# Fitting a minibinder to a glutaredoxin family protein

A protein surface that mixes hydrophobic side chains with charges of both signs poses a chemical problem: a binder must cover the hydrophobic parts while compensating any polar groups that it takes away from water. The site considered here, on a glutaredoxin family protein from Actinomycetota, presented valine and tyrosine among glutamates, arginines and exposed backbone.

Target sequence, possibly one domain of the protein: MIVTLYTRAGCHLCEIALGVIERVAAGRAEVELVDIDSDPRLLERYTVRVPVVAVDGREIAEYEIDAAQLDAALAGASDSPSGPTSTPQRSTTAPDGHR

Starting minibinder, 80 residues: GPPVRLTRAKLRALIKLLKIAKREAPKRPRLAELVDRLDDIADRAEAALESEDEDEEPPAEINAEFNALFPEFRKELNKA

Co-folded model of the target and the binder:
Amino acid sequence: MIVTLYTRAGCHLCEIALGVIERVAAGRAEVELVDIDSDPRLLERYTVRVPVVAVDGREIAEYEIDAAQLDAALAGASDSPSGPTSTPQRSTTAPDGHR
Amino acid sequence: GPPVRLTRAKLRALIKLLKIAKREAPKRPRLAELVDRLDDIADRAEAALESEDEDEEPPAEINAEFNALFPEFRKELNKA
């Protein structure tokens, strides 16, 4: 499970968001920082929008995030992280009316 | 970096960012001035957009005004 922060140098709101992320994601997810100045496509997508926080590629917050918001997002996303080489979880078999 | 195309999608983001910046503006006079000018640009951009197309741009003059101010606004907003 990966929390991604789309950020740039000298961004005060980004520093605040990172502080929340580090506190809440510790021991629960890897944290990835993506510098939007490194790529023109990131700039086009994010230059008005930083900071943006995503969990496993799903954007969950823009500009501000609080601990409860991130905690809820991590809890919702945690249902299938298993070893680094695991295949995605398949559908479970449908029950045949047995409980 | 490259000029920002102030599309309908980015205009919504800008309006949200300006609300956040207004919380800090009373303490920071230059930020307050830039917020006021960007509010005016955002209002004119919103009024000029004629369709629901998320990629529609406002008139080039409005887009140019935005790009002239946004870098300084970002710098002021990011002063701690």
């Amino acid at each position: 499970m990966i929390v991604t922060l789309y950020t740039r140098a000298g961004c005060h709101l980004c520093e605040i968001a990172l502080g929340v992320i580090e506190r809440v994601a510790a021991g629960r997810a890897e944290v990835e920082l993506v510098d939007i100045d490194s790529d023109p496509r990131l700039l086009e997508r994010y230059t008005v929008r930083v900071p943006v926080v995503a969990v496993d590629g799903r954007e969950i917050a823009e500009y501000e995030i609080d601990a409860a918001q991130l905690d809820a997002a991590l809890a919702g996303a945690s249902d299938s992280p298993s070893g680094p080489t695991s295949t995605p979880q398949r559908s479970t078999t449908a029950p045949d009316g047995h409980r | 970096g490259p000029p920002v195309r102030l599309t309908r999608a980015k205009l919504r983001a800008l309006i949200k960012l300006l609300k956040i910046a207004k919380r800090e503006a009373p303490k920071r006079p230059r930020l307050a001035e830039l917020v006021d000018r960007l509010d005016d640009i955002a209002d004119r951009a919103e009024a000029a957009l004629e369709s629901e197309d998320e990629d529609e741009e406002p008139p080039a003059e409005i887009n140019a005004e935005f790009n002239a101010l946004f870098p300084e606004f970002r710098k002021e907003l990011n002063k701690a």

All structures and binding effects described here, however plausible, were computed rather than measured.

In the starting design, binder helix 1 ran from target Glu44 and Val48 to target Glu62, Tyr63 and Glu64. Helix 3 met target Val48, Arg8 and the segment from Gly10 to His12. In the binder's opening loop, Val4 rested on target Thr47 and Arg5 formed a salt bridge with target Glu44.

## Trial 1: Tyrosine in place of Glu24

Binder Glu24, in helix 1, had no steady contact with the target. Once tyrosine was introduced, the predicted interaction persisted essentially unaltered, and the mutation was not kept. The ring only grazed target Leu13 and Glu64, probably burying too little surface to matter.

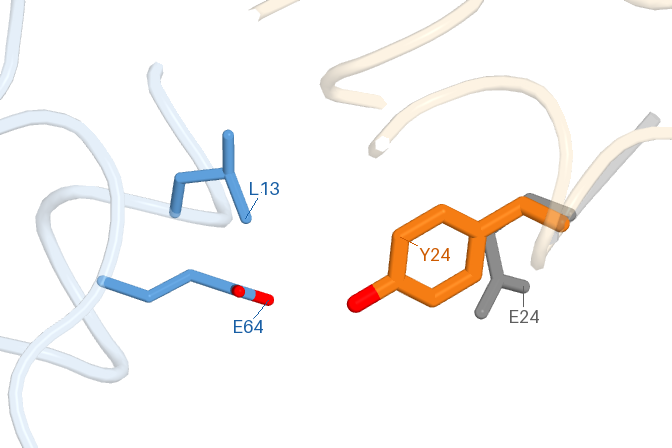
Tyrosine in place of Glu24, with the old side chain gray, the new one orange, and target Leu13 and Glu64 blue. Only one of the repeated predictions is pictured each time, with dashes for its possible hydrogen bonds; the discussion ignores those that don't recur across predictions.

## Trial 2: Lysine in place of Arg23

Binder Arg23, in helix 1, formed a salt bridge with target Glu64. The predicted outcome for lysine, compared with the best design so far, was a large loss. The variant could not be placed reliably on the target. Because lysine preserved the charge, arginine's reach or its broad hydrogen-bonding guanidinium group may have mattered.

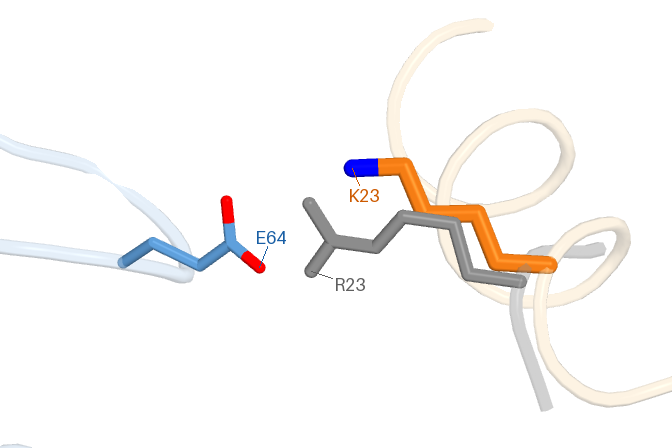
Lysine in place of Arg23, shown with target Glu64.

## Trial 3: Glutamine in place of Arg74

Binder Arg74, in helix 3, lay against target Arg8, bringing like charges together. The modelled grip of the glutamine variant neither tightened nor loosened, so arginine stayed. Gln74 hydrogen-bonded to the backbone of target Thr47, and binder Asn78 gained packing against target His12. These contacts and the relief of repulsion may have balanced the lost arginine packing.

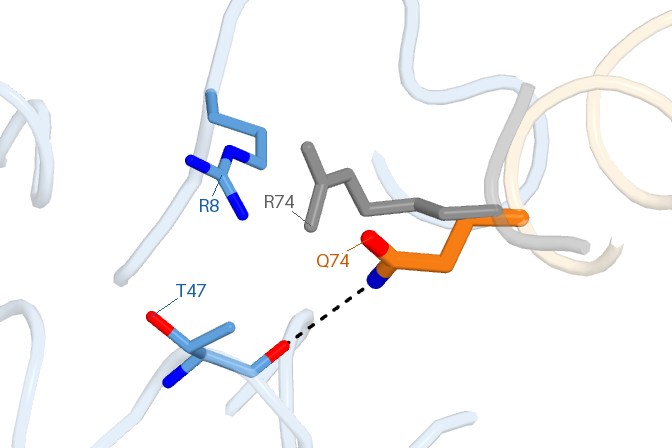
Glutamine in place of Arg74, shown with target Arg8 and Thr47.

## Trial 4: Tyrosine in place of Arg74

Tyrosine next replaced the same arginine beside target Arg8. Versus the best design so far, this variant was predicted to be the weaker binder. Tyr74 and binder Asn78 formed hydrogen bonds to the target backbone at Val50 and Leu13, respectively, while binder Lys10 lost its packing on target Glu44. Accommodating the rigid ring perhaps cost more than the new bonds returned.

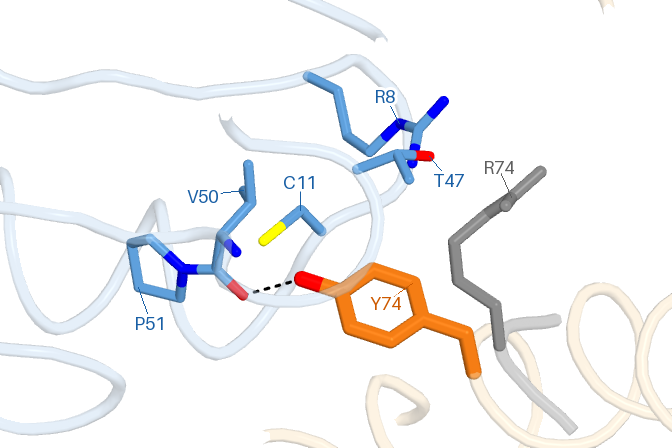
Tyrosine in place of Arg74, among target Arg8, Cys11, Thr47, Val50 and Pro51.

## Trial 5: Methionine in place of Arg74

Methionine substituted a flexible, nonpolar chain for the binder arginine next to target Arg8. Following this mutation, predicted binding was reduced. Met74 found no lasting partner, although binder Lys16 gained packing on target Glu62. Removing the repulsion was apparently insufficient when the replacement offered no contact of its own.

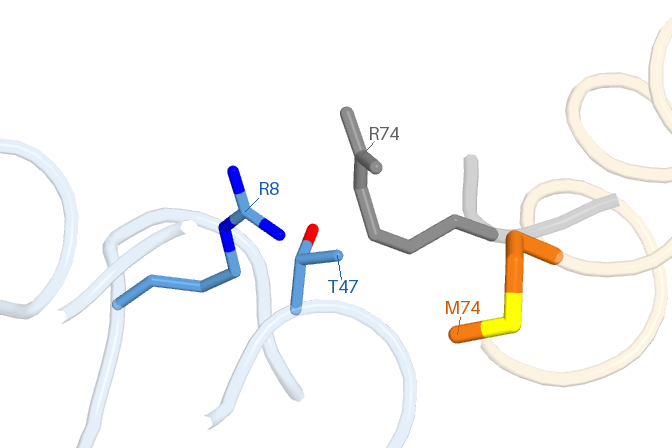
Methionine in place of Arg74, shown with target Arg8 and Thr47.

## Trial 6: Leucine in place of Ala13

Binder Ala13, in helix 1, hydrogen-bonded through its backbone to target Tyr63. Computationally, the binder carrying leucine bound far less favorably than the best design so far. No dependable bound structure emerged. With the backbone already so near the target, a branched side chain probably lacked room.

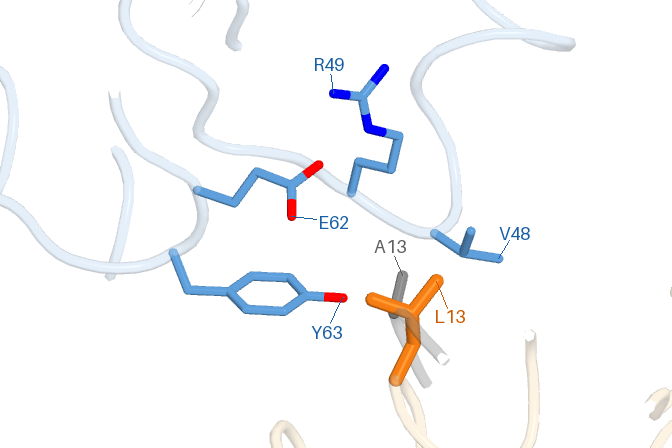
Leucine in place of binder Ala13, among target Val48, Arg49, Glu62 and Tyr63.

## Trial 7: Lysine in place of Pro3

Pro3, in the binder's opening loop, made no persistent target contact. Once lysine was introduced, the predicted interaction weakened. Lys3 made none either, so the contacts did not explain the loss. Proline's rigidity may have helped to position the neighboring Val4 and Arg5.

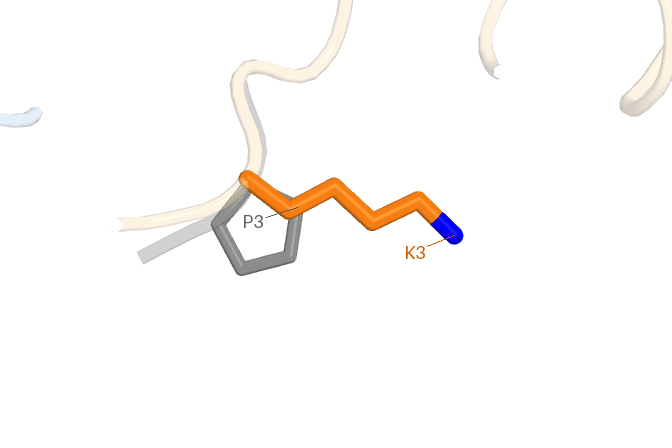
Lysine in place of Pro3, with no target residue near enough to show.

## Trial 8: Alanine in place of Asp39

Binder Asp39 sat in helix 2, away from the target. The computed outcome for alanine, with the best design so far as the point of comparison, was a gain, and the mutation was carried forward. Ala39 was also out of contact, leaving no explanation at the interface. Alanine favors helices more than aspartate does, so it may have steadied the fold.

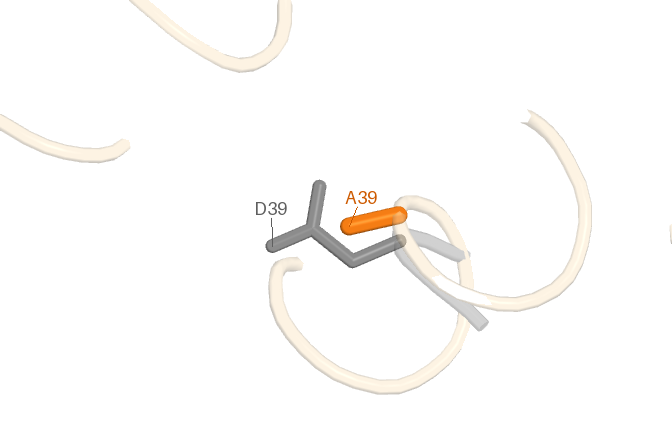
Alanine in place of Asp39, with no target residue close enough to appear.

## Trial 9: Aspartate in place of Lys10

Binder Lys10, in helix 1, packed against target Glu44 and Val48, and held Glu44 by a salt bridge and a hydrogen bond to its backbone. The predicted grip of the aspartate variant tightened greatly, making it the best design so far.

Asp10 retained only the packing on Val48. In helix 3, however, binder Arg74 left target Arg8 and hydrogen-bonded to the backbone of target Thr47, Val48 and Val50. Backbone carbonyls are good partners for a guanidinium group. Removing the long, positive lysine plausibly let the binder settle into this arrangement, which seemed to outweigh the lost salt bridge.

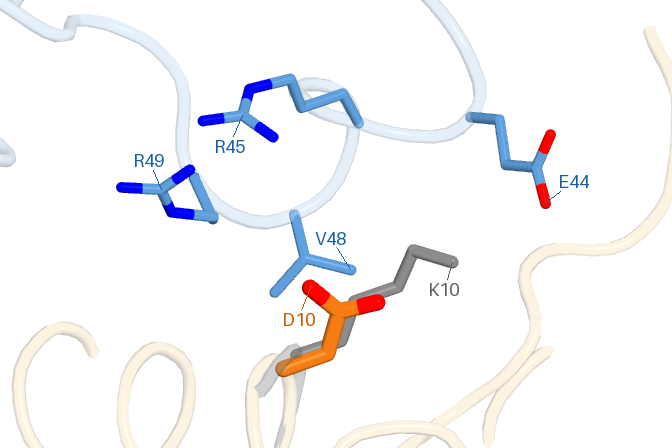
Aspartate in place of Lys10, among target Glu44, Arg45, Val48 and Arg49.

## Trial 10: Arginine in place of Lys19

Binder Lys19, in helix 1, had no regular partner on the target. Versus the best design so far, the arginine variant was expected to be an equally good binder, and lysine was retained. Arg19 likewise found no partner, consistent with a conservative exchange outside the interface.

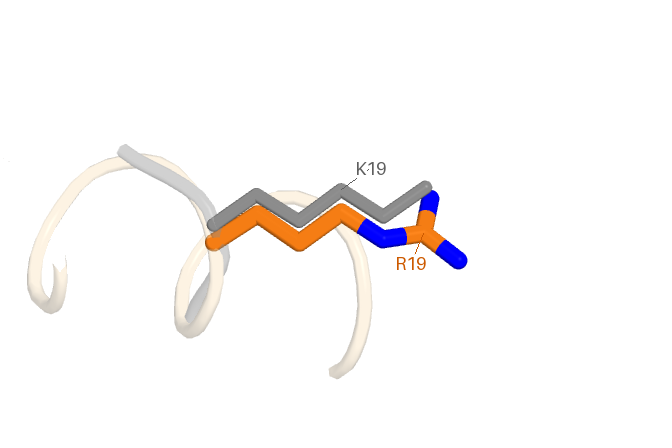
Arginine in place of Lys19, with no target residue near enough to draw.

## Trial 11: Tryptophan in place of Phe70

Binder Phe70, in helix 3, covered target Val48 together with binder Phe66. Following the change to tryptophan, modelled binding was reduced. Trp70 still touched Val48, but Phe66 no longer did. Binder Arg74 lost its bonds to the backbone of target Thr47 and Val48 and again approached target Arg8. The larger ring seemed to displace its neighbors.

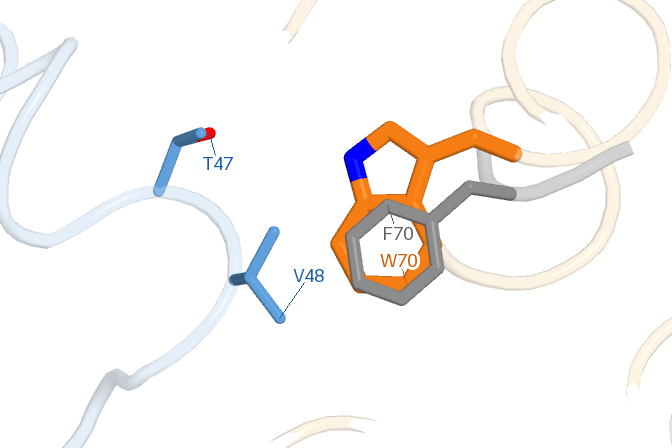
Tryptophan in place of Phe70, shown with target Thr47 and Val48.

## Trial 12: Asparagine in place of Asp10

Binder Asp10, resting on target Val48, was exchanged for its neutral amide counterpart. Computationally, the binder carrying asparagine bound comparably to the best design so far, and aspartate stayed. Asn10 kept the Val48 contact, although binder Arg74 lost its bond to the backbone of target Thr47. The earlier gain therefore probably owed more to removing lysine than to adding negative charge.

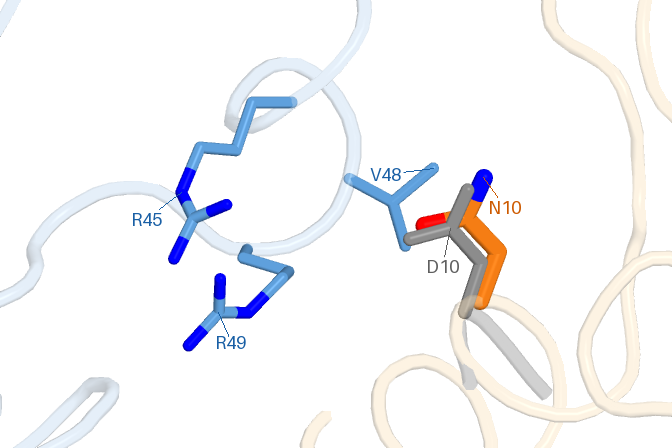
Asparagine in place of Asp10, shown with target Arg45, Val48 and Arg49.

## Trial 13: Tyrosine in place of Arg23

This mutation replaced the helix 1 arginine that paired with target Glu64. Once tyrosine was introduced, the predicted interaction weakened sharply, and the binder's placement became uncertain. A neutral ring could not supply the salt bridge. Together with the lysine result, this suggested a need for arginine's geometry as well as its charge.

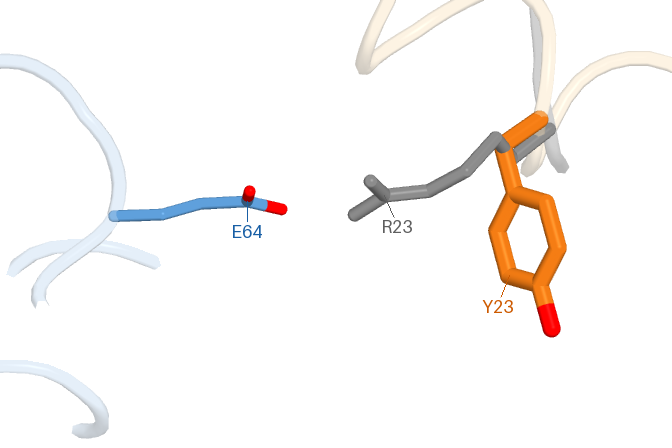
Tyrosine in place of Arg23, shown with target Glu64.

## Trial 14: Serine in place of Leu77

Binder Leu77, in helix 3, only brushed target His12 and Leu13. The predicted outcome for serine, against the best design so far, was a large loss, with no trustworthy model of the complex. Such light contacts did not account for so large an effect. Leucine may have supported the end of helix 3, a role poorly suited to small, polar serine.

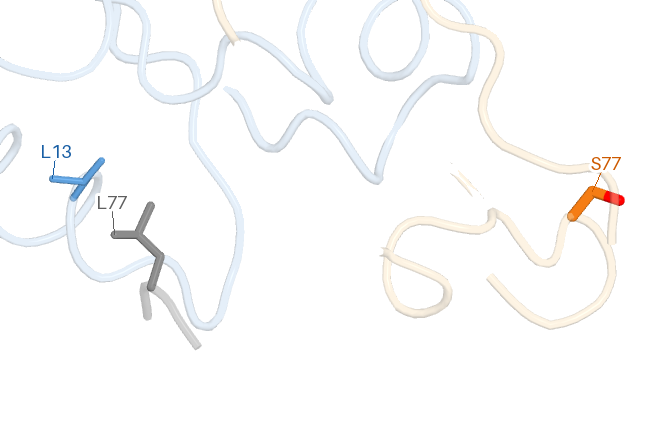
Serine in place of Leu77, with the variant overlaid on the earlier design's pose and target Leu13 shown.

## Trial 15: Valine in place of Ala13

Binder Ala13 now packed against target Tyr63 as well as bonding to it through the backbone. The computed grip of the valine variant loosened severely, and no bound arrangement could be assigned with confidence. As with leucine, crowding by a branched side chain was a likely cause.

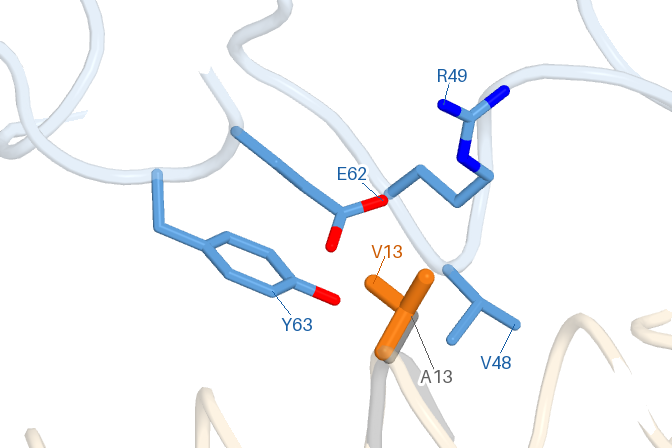
Valine in place of Ala13, overlaid on the earlier design's pose among target Val48, Arg49, Glu62 and Tyr63.

## Trial 16: Proline in place of Ala13

Proline next replaced the same alanine against target Tyr63. Versus the best design so far, this variant was predicted to bind about equally well, and alanine remained. Pro13 kept the backbone hydrogen bond and nestled against target Arg49, Glu62 and Tyr63, while binder Lys16 lost its salt bridge to Glu62. Proline's compact ring, tied back to the main chain, apparently fitted where projecting branches did not.

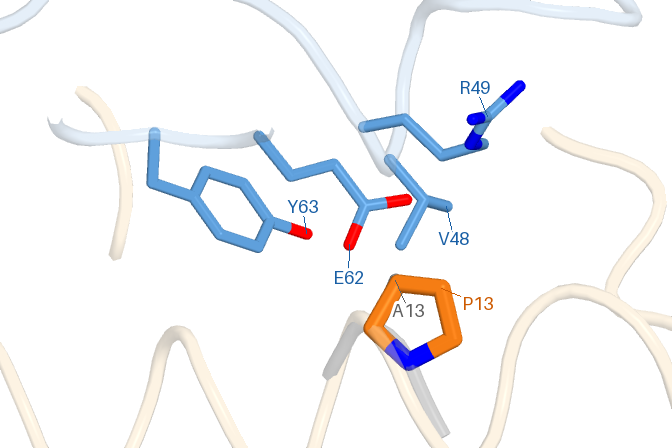
Proline in place of Ala13, among target Val48, Arg49, Glu62 and Tyr63.

## Trial 17: Tryptophan in place of Arg74

Binder Arg74 now hydrogen-bonded to the backbone of target Thr47, Val48 and Val50 and lay against Val50. Following the change to tryptophan, predicted binding was greatly reduced. Trp74 pressed on target Arg8, Cys11 and Val50 without making those bonds. Binder Asp10 and Phe70 lost their packing on target Val48, and binder Asn78 lost its bond to the backbone of target Gly10. The bulky indole probably disturbed the surrounding fit as well as the polar network.

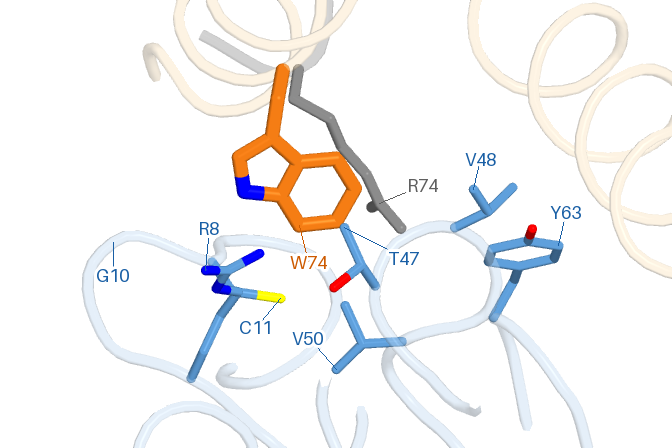
Tryptophan in place of Arg74, among target Arg8, Gly10, Cys11, Thr47, Val48, Val50 and Tyr63.

## The design with Asp10 and Ala39

The best design overall carried alanine in place of Asp39 and aspartate in place of Lys10. It was predicted to bind far better than the starting design, and its interface was modelled with confidence.

Final sequence: GPPVRLTRADLRALIKLLKIAKREAPKRPRLAELVDRLADIADRAEAALESEDEDEEPPAEINAEFNALFPEFRKELNKA

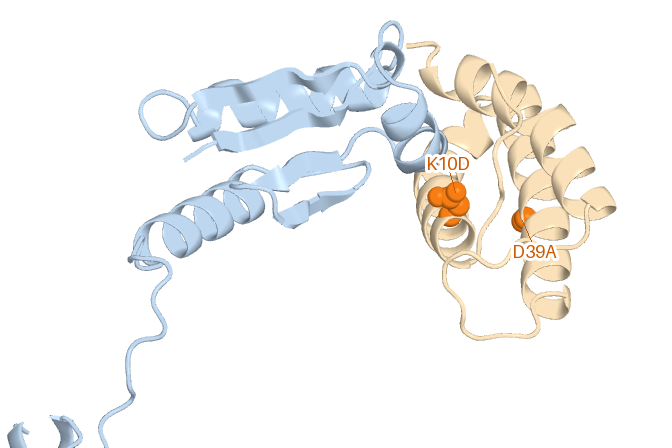
The final complex, with the target pale blue, the binder pale orange, and the mutated side chains Asp10 and Ala39 as orange spheres.

## What this target wants from a binder

The predictions favored hydrophobic cover for target Val48, supplied by binder Phe66 and Phe70, and for target Tyr63, supplied by binder Leu17 and Ile20 beside a compact alanine or proline at position 13. Around these patches, binder Arg5, Lys16 and Arg23 paired with target Glu44, Glu62 and Glu64, respectively. Binder Val4 rested on target Thr47, while Asn78 and Ala80 met the target segment from Gly10 to His12. Of these binder positions, only 13, 23 and 70 were tested by mutation.

The predictions also favored a short polar residue, aspartate or asparagine, at binder position 10, together with an arginine at 74 that could hydrogen-bond to the target backbone. Glutamine matched that arginine, but was tried only while Lys10 was present. Binder Pro3, Ala39 and Leu77 were preferred despite little or no target contact.

The binder substitutions to avoid, by the same predictions, were lysine at 3 or 10, branched side chains at 13, lysine or tyrosine at 23, tryptophan at 70, methionine or large aromatic rings at 74, and serine at 77.